# Questions and answers on a nanobody against an EF-hand protein

Q: What are the two proteins?

A: The target is an EF-hand domain-containing protein from Gammaproteobacteria, possibly one domain of a longer chain. EF-hand loops are best known for holding calcium with acidic side chains. The binder is a nanobody of 113 residues. Both chains are numbered sequentially, so antibody numbering schemes do not apply.

Target sequence: MYRVTLVCKGLNHSVGSKVSNYILEEFKEHRNWHINPQCKWLNNILKFTSETDFDDDGQATLDEFGDCLVACVEDYCDSKITIESVEKVGRGI

Starting binder sequence: EVQLVESGGGVVQPGGSLRLSCVASRILSEYSVMAWYRQTPGNQRDWLATIKYSGRAYYADSVKGRFTVSRDNAKNTVYLQMNSLRPEDTALYYCRDLEDDYWGQGTLVTVSS

Folding the sequences together gives this model.
């Protein structure tokens, strides 16, 4: 399993909590091969993690997160998404 | 429920090419994400490539530049074009529906002189 951690900066502070909830629900409903999705808004930073058995460079996770963000935020042009880490992990427990 | 049927496996010499097909039993949705894996005896399945409905694809480093995944959404079919085959590519090749977590039965590829 590969755990990908993304950091998104530059979102408007007024929408951050709503965006984090939307993205979490989208991954649970429509991207369920991303296991243990977590999405948190803190200090004007949106931090997302999930796990797959294939995404060893984080690019596929970044693309899915970006697609969710585009669908949720009217003006995401000033936001920046970076891959903070990709860790090889065991399943769940 | 989706059933997946792989085909196109066979015996080929080193440096040769094969094209694998994976046909889905149902129309794949616009959320469909399909992948190819391979397995040798006694080992876990190794990821090779993933393709989104849009055609965007991701590859394992071990096959990047040699393998190309593609899809024909009108035919509910995903392909794996394998070029410059090596003996270490000998394996059972599976397609997988990531959305519904279904696997095919696999198609055997043997690269041997």
């Amino acid at each position: 399993m590969y755990r990908v951690t993304l950091v998104c900066k530059g979102l408007n502070h007024s929408v951050g909590s709503k965006v984090s909830n939307y993205i979490l629900e989208e991954f649970k409903e429509h991207r369920n091969w991303h296991i243990n999705p977590q999405c948190k808004w803190l200090n004007n930073i949106l931090k997302f993690t999930s796990e797959t058995d294939f995404d060893d460079d984080g690019q596929a996770t970044l693309d899915e997160f970006g697609d969710c963000l585009v669908a949720c935020v009217e003006d995401y042009c000033d936001s920046k998404i970076t891959i903070e880490s990709v860790e090889k992990v065991g399943r769940g427990i | 429920e989706v059933q997946l049927v792989e085909s196109g496996g066979g015996v080929v010499q080193p440096g040769g090419s094969l094209r694998l097909s994976c046909v889905a039993s149902r129309i794949l949705s616009e959320y469909s994400v399909m992948a190819w894996y391979r397995q040798t005896p006694g080992n876990q399945r190794d990821w090779l490539a993933t393709i989104k409905y849009s055609g965007r694809a991701y590859y394992a480093d071990s096959v990047k530049g040699r393998f190309t995944v593609s899809r024909d959404n009108a035919k509910n079919t995903v392909y794996l074009q394998m070029n410059s085959l090596r003996p270490e590519d000998t394996a059972l090749y599976y397609c997988r529906d990531l959305e519904d977590d279904y696997w095919g039965q696999g198609t055997l590829v043997t690269v041997s002189s």

Q: Where does the binder sit?

A: On a patch that mixes acid with aromatic surface. The target offers helix residues E26, E29, H30, Q59, A60, D63, E64 and D67, and loop residues R31, N32, W33, D53 and F54. In the starting design, binder V33 (CDR1) and L98 (CDR3) lie against target W33, and L98 also touches F54, as do W47 (framework) and T50 (CDR2). Binder K52 and R56, both in CDR2, pair with acids: K52 with E64 and D67, R56 with D63. Y58 (CDR2) covers Q59, A60 and D63 and hydrogen-bonds to D63. Y37 (framework) hydrogen-bonds to D53, R96 (CDR3) forms a salt bridge with D53, and the backbone of E99 (CDR3) hydrogen-bonds to N32.

Q: How is binding judged?

A: By computation alone: the structures and the binding effects are all predictions, and none has been measured. Each mutant is compared with the reference, meaning the best design so far.

## 1. R96L

Q: Quick sanity check on R96L, in CDR3 of the binder: gain, loss, or wash?

A: Loss, by prediction, and a plain one. In the reference, R96 forms a salt bridge with target D53. With L96 the model does not settle on a trustworthy placement, so no new contacts can be read. Leucine carries no charge, so the likely reason is that D53 loses its partner. The starting design remains the reference.

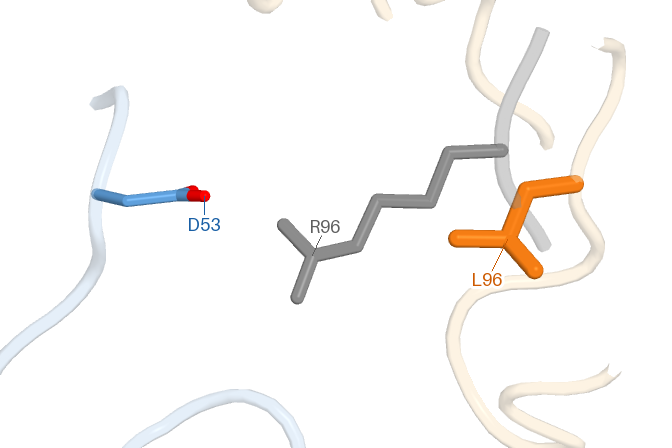
Close-up of R96L, with the old side chain in gray, the new one in orange and target residue D53 in blue. These views use one predicted model apiece and draw its polar contacts as dashes; the text goes by what most predictions agree on, which may be fewer bonds.

## 2. Y58V

Q: Assume Y58V is introduced in CDR2. Is binding to the target predicted to drop?

A: Yes, it's predicted to drop plainly. Y58 covers target Q59, A60 and D63 and hydrogen-bonds to D63. V58 still touches all three but has no polar group to make that bond. Elsewhere, binder K52 gains a salt bridge with D63, while Y37 loses its hydrogen bond to D53 and binder D61 comes close to target D57, acid near acid. The lost hydrogen bonds probably outweigh the new salt bridge. The reference stays as it is.

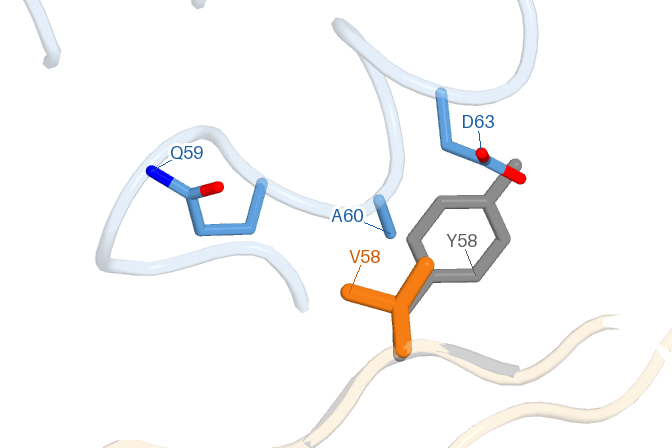
Close-up of Y58V, with the old binder laid onto the new pose and target residues Q59, A60 and D63 shown.

## 3. E99Y

Q: Is the E99Y mutant, changed in CDR3, worth pursuing for binding?

A: Yes, it's predicted to bind better. In the reference, E99 offers only a backbone hydrogen bond to target N32. Y99 keeps that bond, and its side chain now lies against H30, N32 and W33. A plausible reason is that a large aromatic ring suits a spot lined by a histidine and a tryptophan, where the glutamate side chain makes no listed contact. E99Y is carried forward into the new reference.

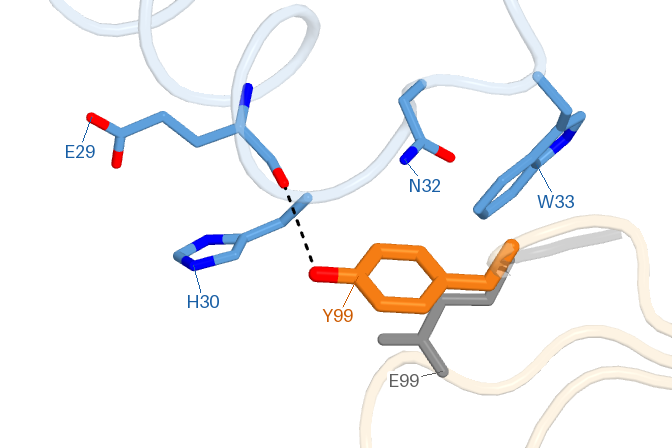
Close-up of E99Y with target residues E29, H30, N32 and W33.

## 4. Y58R

Q: Will the target be bound less tightly after Y58R, in CDR2?

A: No, about equally tightly, according to the prediction. Y58 gives up its contact and hydrogen bond with target D63. In exchange, R58 forms a salt bridge with D57 and still lies against Q59 and A60, while binder K52 picks up a salt bridge with D63. Arginine's positive charge suits this acidic surface, which may be what offsets the loss of tyrosine. With no predicted advantage, the mutation is not carried forward, and Y58 stays in the reference.

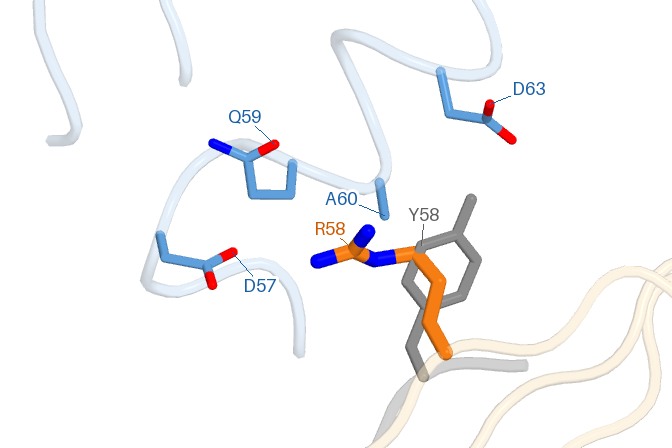
Close-up of Y58R with target residues D57, Q59, A60 and D63.

## 5. R96I

Q: Quick sanity check on R96I, in CDR3: gain, loss, or wash?

A: Loss, and a large one in the prediction. The salt bridge from R96 to target D53 is again at stake, and I96 leaves the model without a dependable pose. Like leucine at this position, isoleucine is uncharged and cannot pair with an acid, which probably explains the direction of the result. The reference keeps R96.

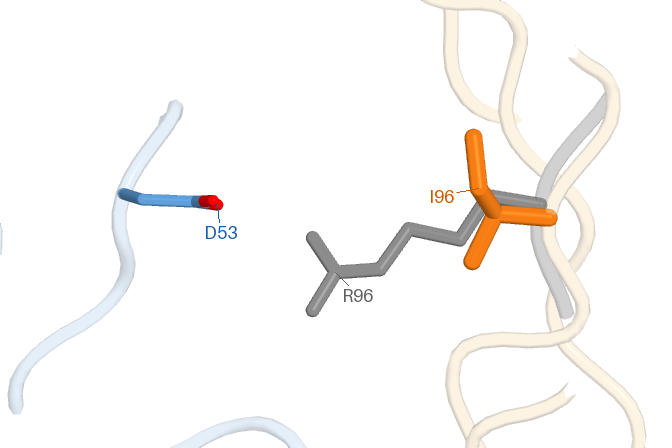
Close-up of R96I with target residue D53.

## 6. V33S

Q: Assume V33S is introduced in CDR1. Is binding to the target predicted to drop?

A: Yes, it's predicted to drop a long way. Binder V33 rests against target W33, two residues that happen to share a number. Once S33 is in place, the modelled complex is too uncertain to show what replaces that contact. Serine is smaller and more polar than valine, so it likely offers the tryptophan less greasy surface. The mutation is dropped.

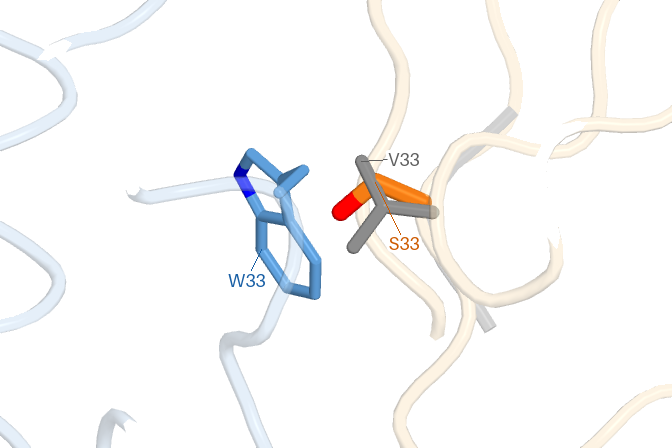
Close-up of V33S, with the mutant laid onto the earlier design's pose and target residue W33 shown.

## 7. R56G

Q: Is the R56G mutant, changed in CDR2, worth pursuing for binding?

A: No, it's predicted to bind far worse. R56 both lies against target D63 and forms a salt bridge with it. G56 has no side chain to do either, and the model no longer gives a reliable pose. Losing the positive charge opposite an acid is the likely cause. R56 stays in the reference.

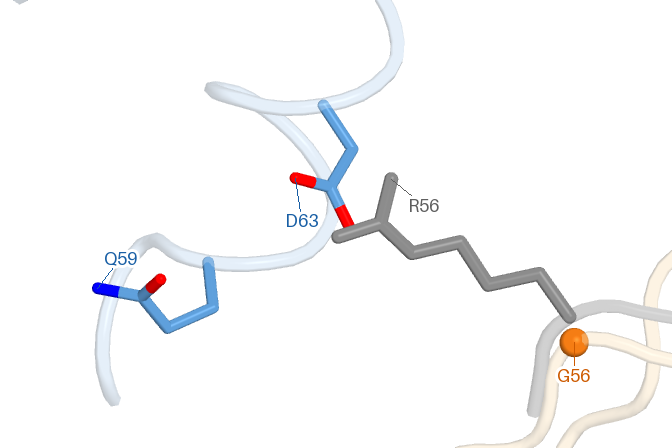
Close-up of R56G with target residues Q59 and D63.

## 8. Y31T

Q: Will the target be bound less tightly after Y31T, in CDR1?

A: Yes, far less tightly, the prediction says. In the reference, binder Y31 lies against target H30. T31 leaves the placement of the complex unclear, so its own contacts cannot be judged. Threonine is small and has no ring, so it probably cannot cover the histidine as tyrosine does. The reference is unchanged.

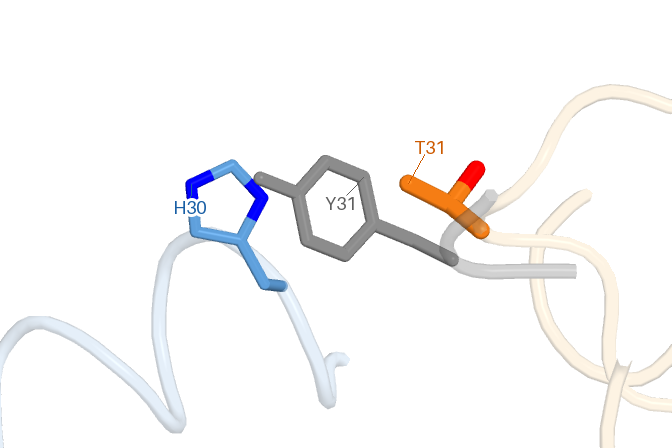
Close-up of Y31T with target residue H30.

## 9. V33R

Q: Quick sanity check on V33R, in CDR1: gain, loss, or wash?

A: Gain, as predicted. V33 touches only target W33. R33 keeps that contact and adds a salt bridge with E64, though it also sits near target R31, a like charge. Binder K52 adjusts, trading its salt bridge with E64 for one with D63. The added pairing with an acid probably outweighs the nearby repulsion. V33R joins E99Y in the new reference.

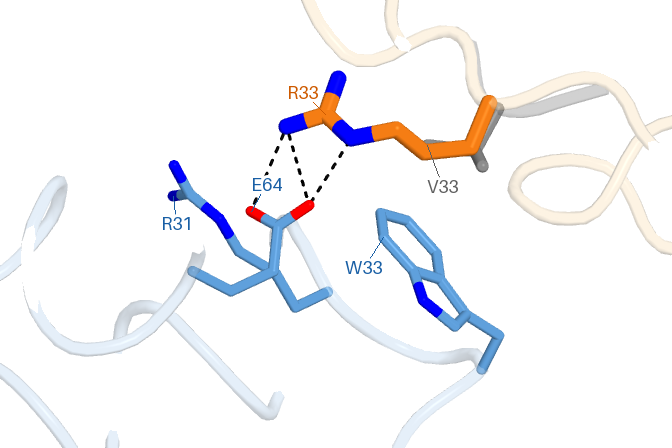
Close-up of V33R with target residues R31, W33 and E64.

## 10. K52N

Q: Assume K52N is introduced in CDR2. Is binding to the target predicted to drop?

A: Yes, and the predicted drop is large. In the current reference, K52 forms salt bridges with target D63 and D67. N52 manages only a hydrogen bond to D63. Binder R33 turns toward the acids, pairing with D63 and touching E64, but it leaves target W33, and Y31 loses H30. Asparagine is neutral, so the missing positive charge is the likely root of the loss. K52 is kept.

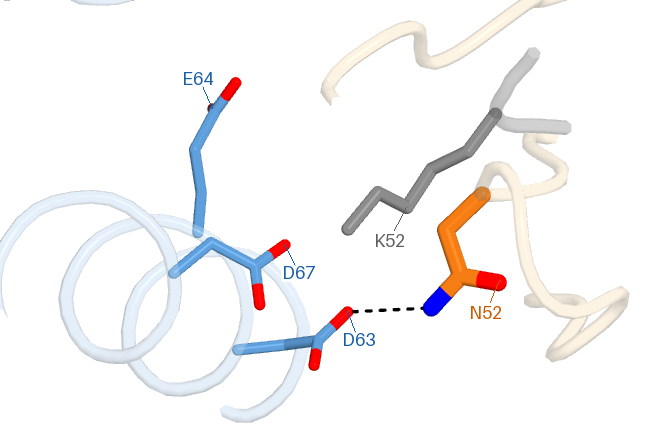
Close-up of K52N with target residues D63, E64 and D67.

## 11. L98H

Q: Is the L98H mutant, changed in CDR3, worth pursuing for binding?

A: No, it's predicted to bind far worse. The contacts alone do not account for so large a drop: H98 still touches target W33 and F54, just as L98 does, and the only listed loss is Y99's packing against N32. Histidine is more polar than leucine, which may suit these two aromatic residues less well. The reference keeps L98.

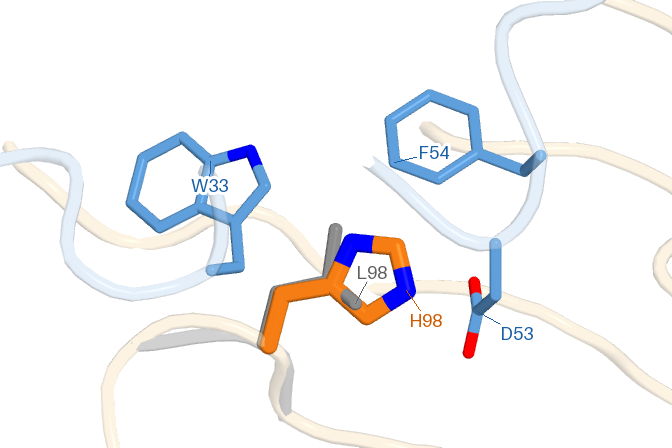
Close-up of L98H with target residues W33, D53 and F54.

## 12. Y99T

Q: Will the target be bound less tightly after Y99T, in CDR3?

A: Yes, plainly less tightly by prediction. Y99 covers target H30, N32 and W33 and makes a backbone hydrogen bond to N32. T99 has only slight contact with N32 and W33, and both the H30 contact and the backbone bond are gone. The small, ringless side chain probably leaves too much of this surface uncovered. Y99 stays.

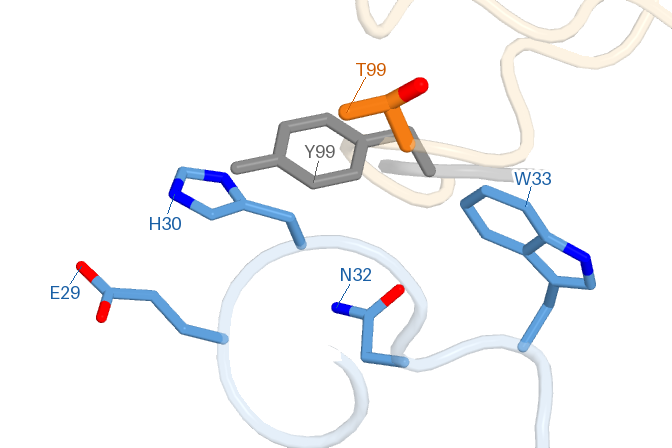
Close-up of Y99T with target residues E29, H30, N32 and W33.

## 13. L98Y

Q: Quick sanity check on L98Y, in CDR3: gain, loss, or wash?

A: Loss, a plain one in the prediction. Y98 still lies against target W33 and F54, but neighbouring Y99 loses both its packing on N32 and its backbone hydrogen bond there. Tyrosine is bulkier than leucine, so it may disturb its neighbour while gaining no new contact of its own. The mutation is not carried forward.

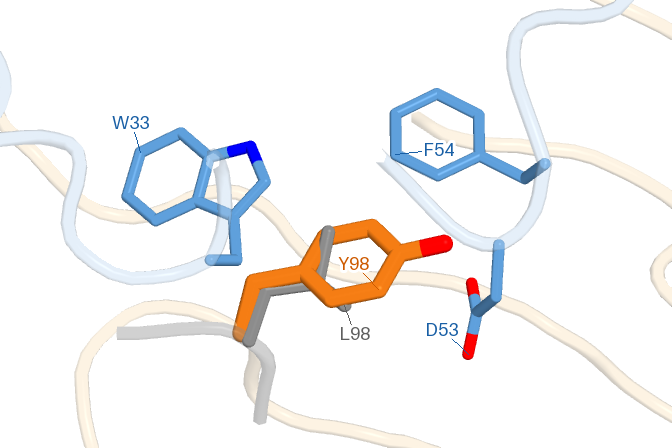
Close-up of L98Y with target residues W33, D53 and F54.

## 14. K52D

Q: Assume K52D is introduced in CDR2. Is binding to the target predicted to drop?

A: Yes, it's predicted to drop by a large margin. The salt bridges from K52 to target D63 and D67 vanish, and D52 sits near D63, acid facing acid. The whole pose shifts: Y31 moves from H30 to D67, R33 contacts A60 and pairs with D63, and Y37 loses its hydrogen bond to D53. Reversing the charge beside an acidic surface is the likely cause. K52 remains in the reference.

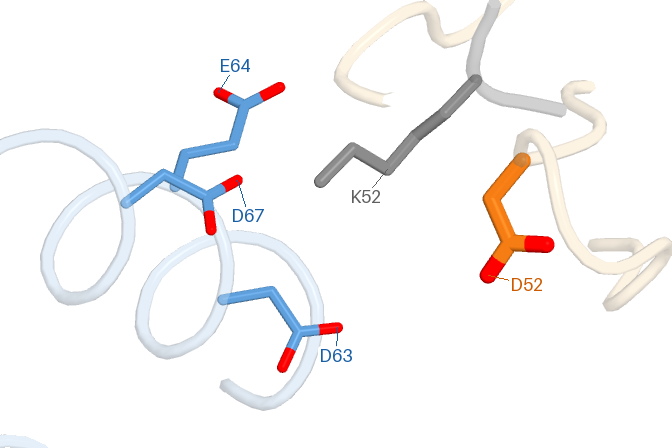
Close-up of K52D with target residues D63, E64 and D67.

## 15. L98I

Q: Is the L98I mutant, changed in CDR3, worth pursuing for binding?

A: No, it's predicted to bind plainly worse. I98 touches the same two target residues as L98, W33 and F54, and no other contact is listed as changing. The contacts therefore do not explain the result. Isoleucine is as greasy as leucine but branches differently, so a subtler difference in fit is possible. L98 stays.

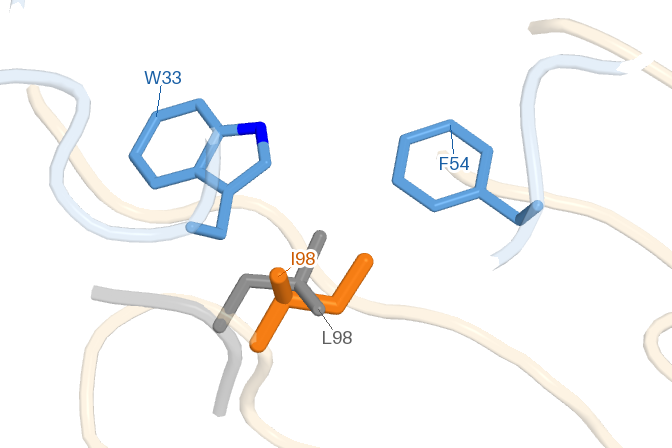
Close-up of L98I with target residues W33 and F54.

## 16. R56Q

Q: Will the target be bound less tightly after R56Q, in CDR2?

A: Yes, far less tightly in the prediction. R56 lies against target D63 and forms a salt bridge with it, whereas Q56 has no lasting contact with the target. Binder R33 swings over to pair with D63 and D67 and touch E64, but leaves W33. Y31 also loses H30, and Y58 loses Q59. Glutamine is polar but neutral, so it probably cannot replace arginine opposite an acid. The reference is unchanged.

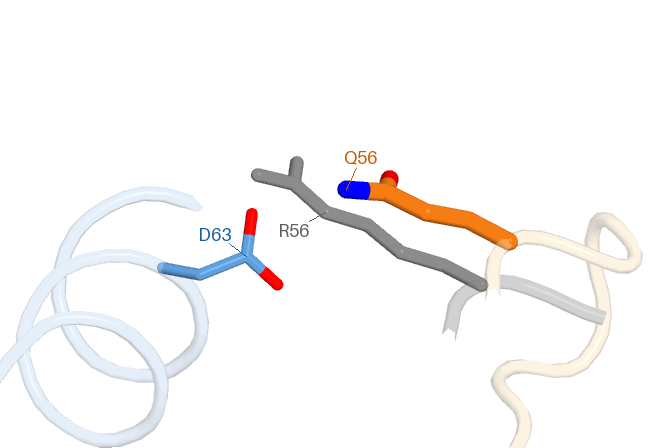
Close-up of R56Q with target residue D63.

## 17. K52R

Q: Quick sanity check on K52R, in CDR2: gain, loss, or wash?

A: Gain, by prediction. K52 pairs with target D63 and D67, while R52 pairs with E64 and D67. Binder R56 no longer packs against D63. The positive charge is preserved, which fits the acidic surroundings, but the number of salt bridges here does not rise, so the contacts do not fully explain the improvement. K52R joins E99Y and V33R in the new reference.

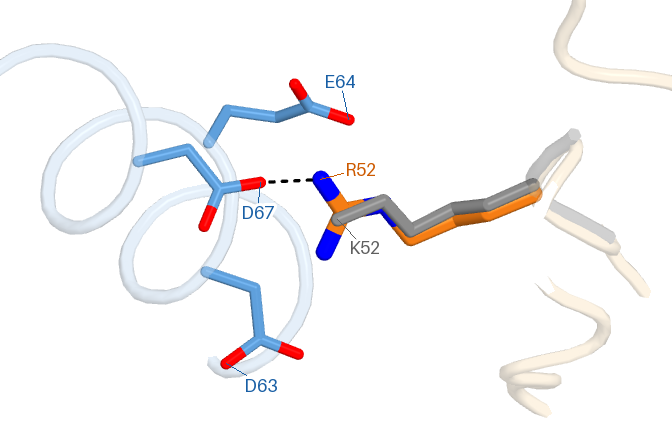
Close-up of K52R with target residues D63, E64 and D67.

## 18. L98P

Q: Assume L98P is introduced in CDR3. Is binding to the target predicted to drop?

A: Yes, it's predicted to drop severely. L98 lies against target W33 and F54, and with P98 the model cannot place the complex convincingly. Proline is rigid and restricts the backbone, so it may disturb the shape of the CDR3 loop, though no contacts are available to confirm this. The mutation is dropped.

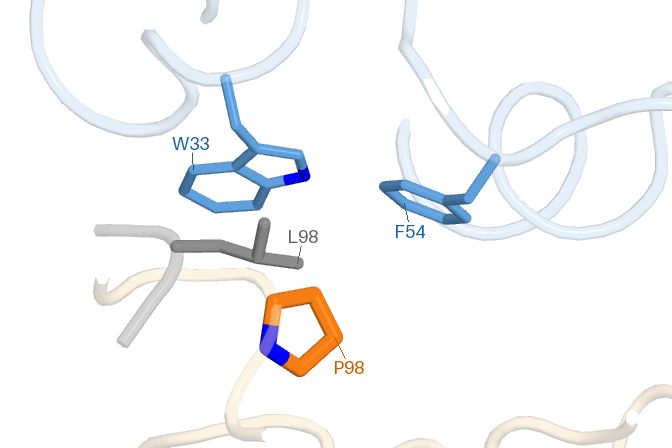
Close-up of L98P with target residues W33 and F54.

## 19. Y58L

Q: Is the Y58L mutant, changed in CDR2, worth pursuing for binding?

A: No, it's predicted to bind far worse. Y58 covers target Q59, A60 and D63 and hydrogen-bonds to D63. L58 instead touches D67, in a different pose of the binder. Leucine has no polar group to bond with an acid, which probably contributes to the loss. Y58 is retained.

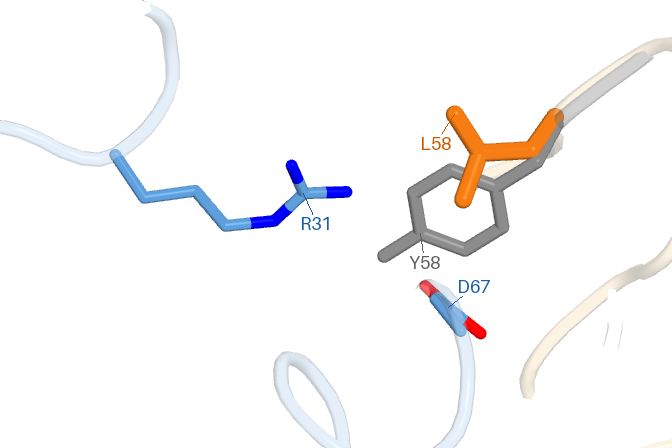
Close-up of Y58L, with the old binder laid onto the new pose and target residues R31 and D67 shown.

## The design that remains

Q: Which design stands at the end?

A: The reference carrying E99Y/V33R/K52R, which is predicted to bind far better than the starting design. In its modelled interface, Y99 lies against target H30 and W33 and keeps its backbone hydrogen bond to N32. R33 touches W33 and pairs with E64, still close to target R31. R52 pairs with E64 and D67, and R56 with D63.

Final binder sequence: EVQLVESGGGVVQPGGSLRLSCVASRILSEYSRMAWYRQTPGNQRDWLATIRYSGRAYYADSVKGRFTVSRDNAKNTVYLQMNSLRPEDTALYYCRDLYDDYWGQGTLVTVSS

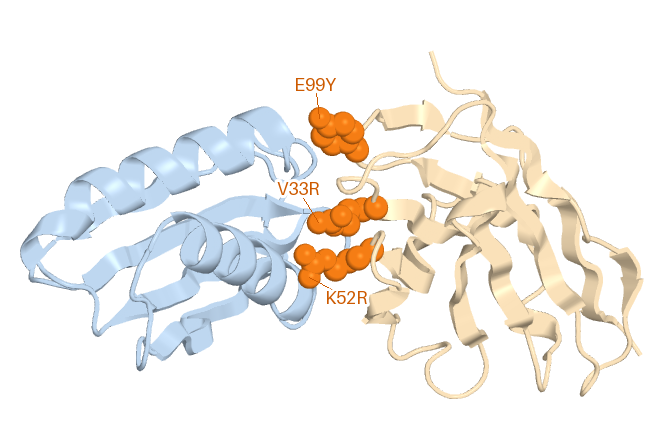
The whole final complex, with the target in pale blue, the binder in pale orange and the side chains that differ from the start (R33, R52 and Y99) as orange spheres.

## What this target wants from a binder

Q: Where do the predictions favor positive charge?

A: Opposite the target's acids. Binder position 52 favors arginine over lysine, while neutral asparagine and acidic aspartate both fare far worse. Position 56 favors arginine over glycine or glutamine, and position 96 favors arginine over leucine or isoleucine. At position 33, arginine is predicted to do better than valine, and serine far worse than valine, so a side chain that both touches target W33 and reaches E64 looks best.

Q: Where do they favor aromatic or greasy side chains?

A: Around target H30, W33 and F54. Tyrosine is favored at position 99 over glutamate and threonine, and at position 31 over threonine. Position 98 favors leucine over histidine, tyrosine, isoleucine and proline, although the contacts do not fully show why.

Q: What about position 58?

A: It seems to want a side chain that can both cover the surface and engage an acid. Tyrosine and arginine are predicted to be about equal there, while valine and leucine do worse. These were tried in different references, so the comparison is loose.

Q: What should be avoided?

A: Acidic side chains facing D63, neutral replacements for the arginines that pair with acids, and small residues where a ring covers H30. Binder Y37, W47 and T50 also touch the target, but they were never varied, so their importance rests on modelled contacts alone.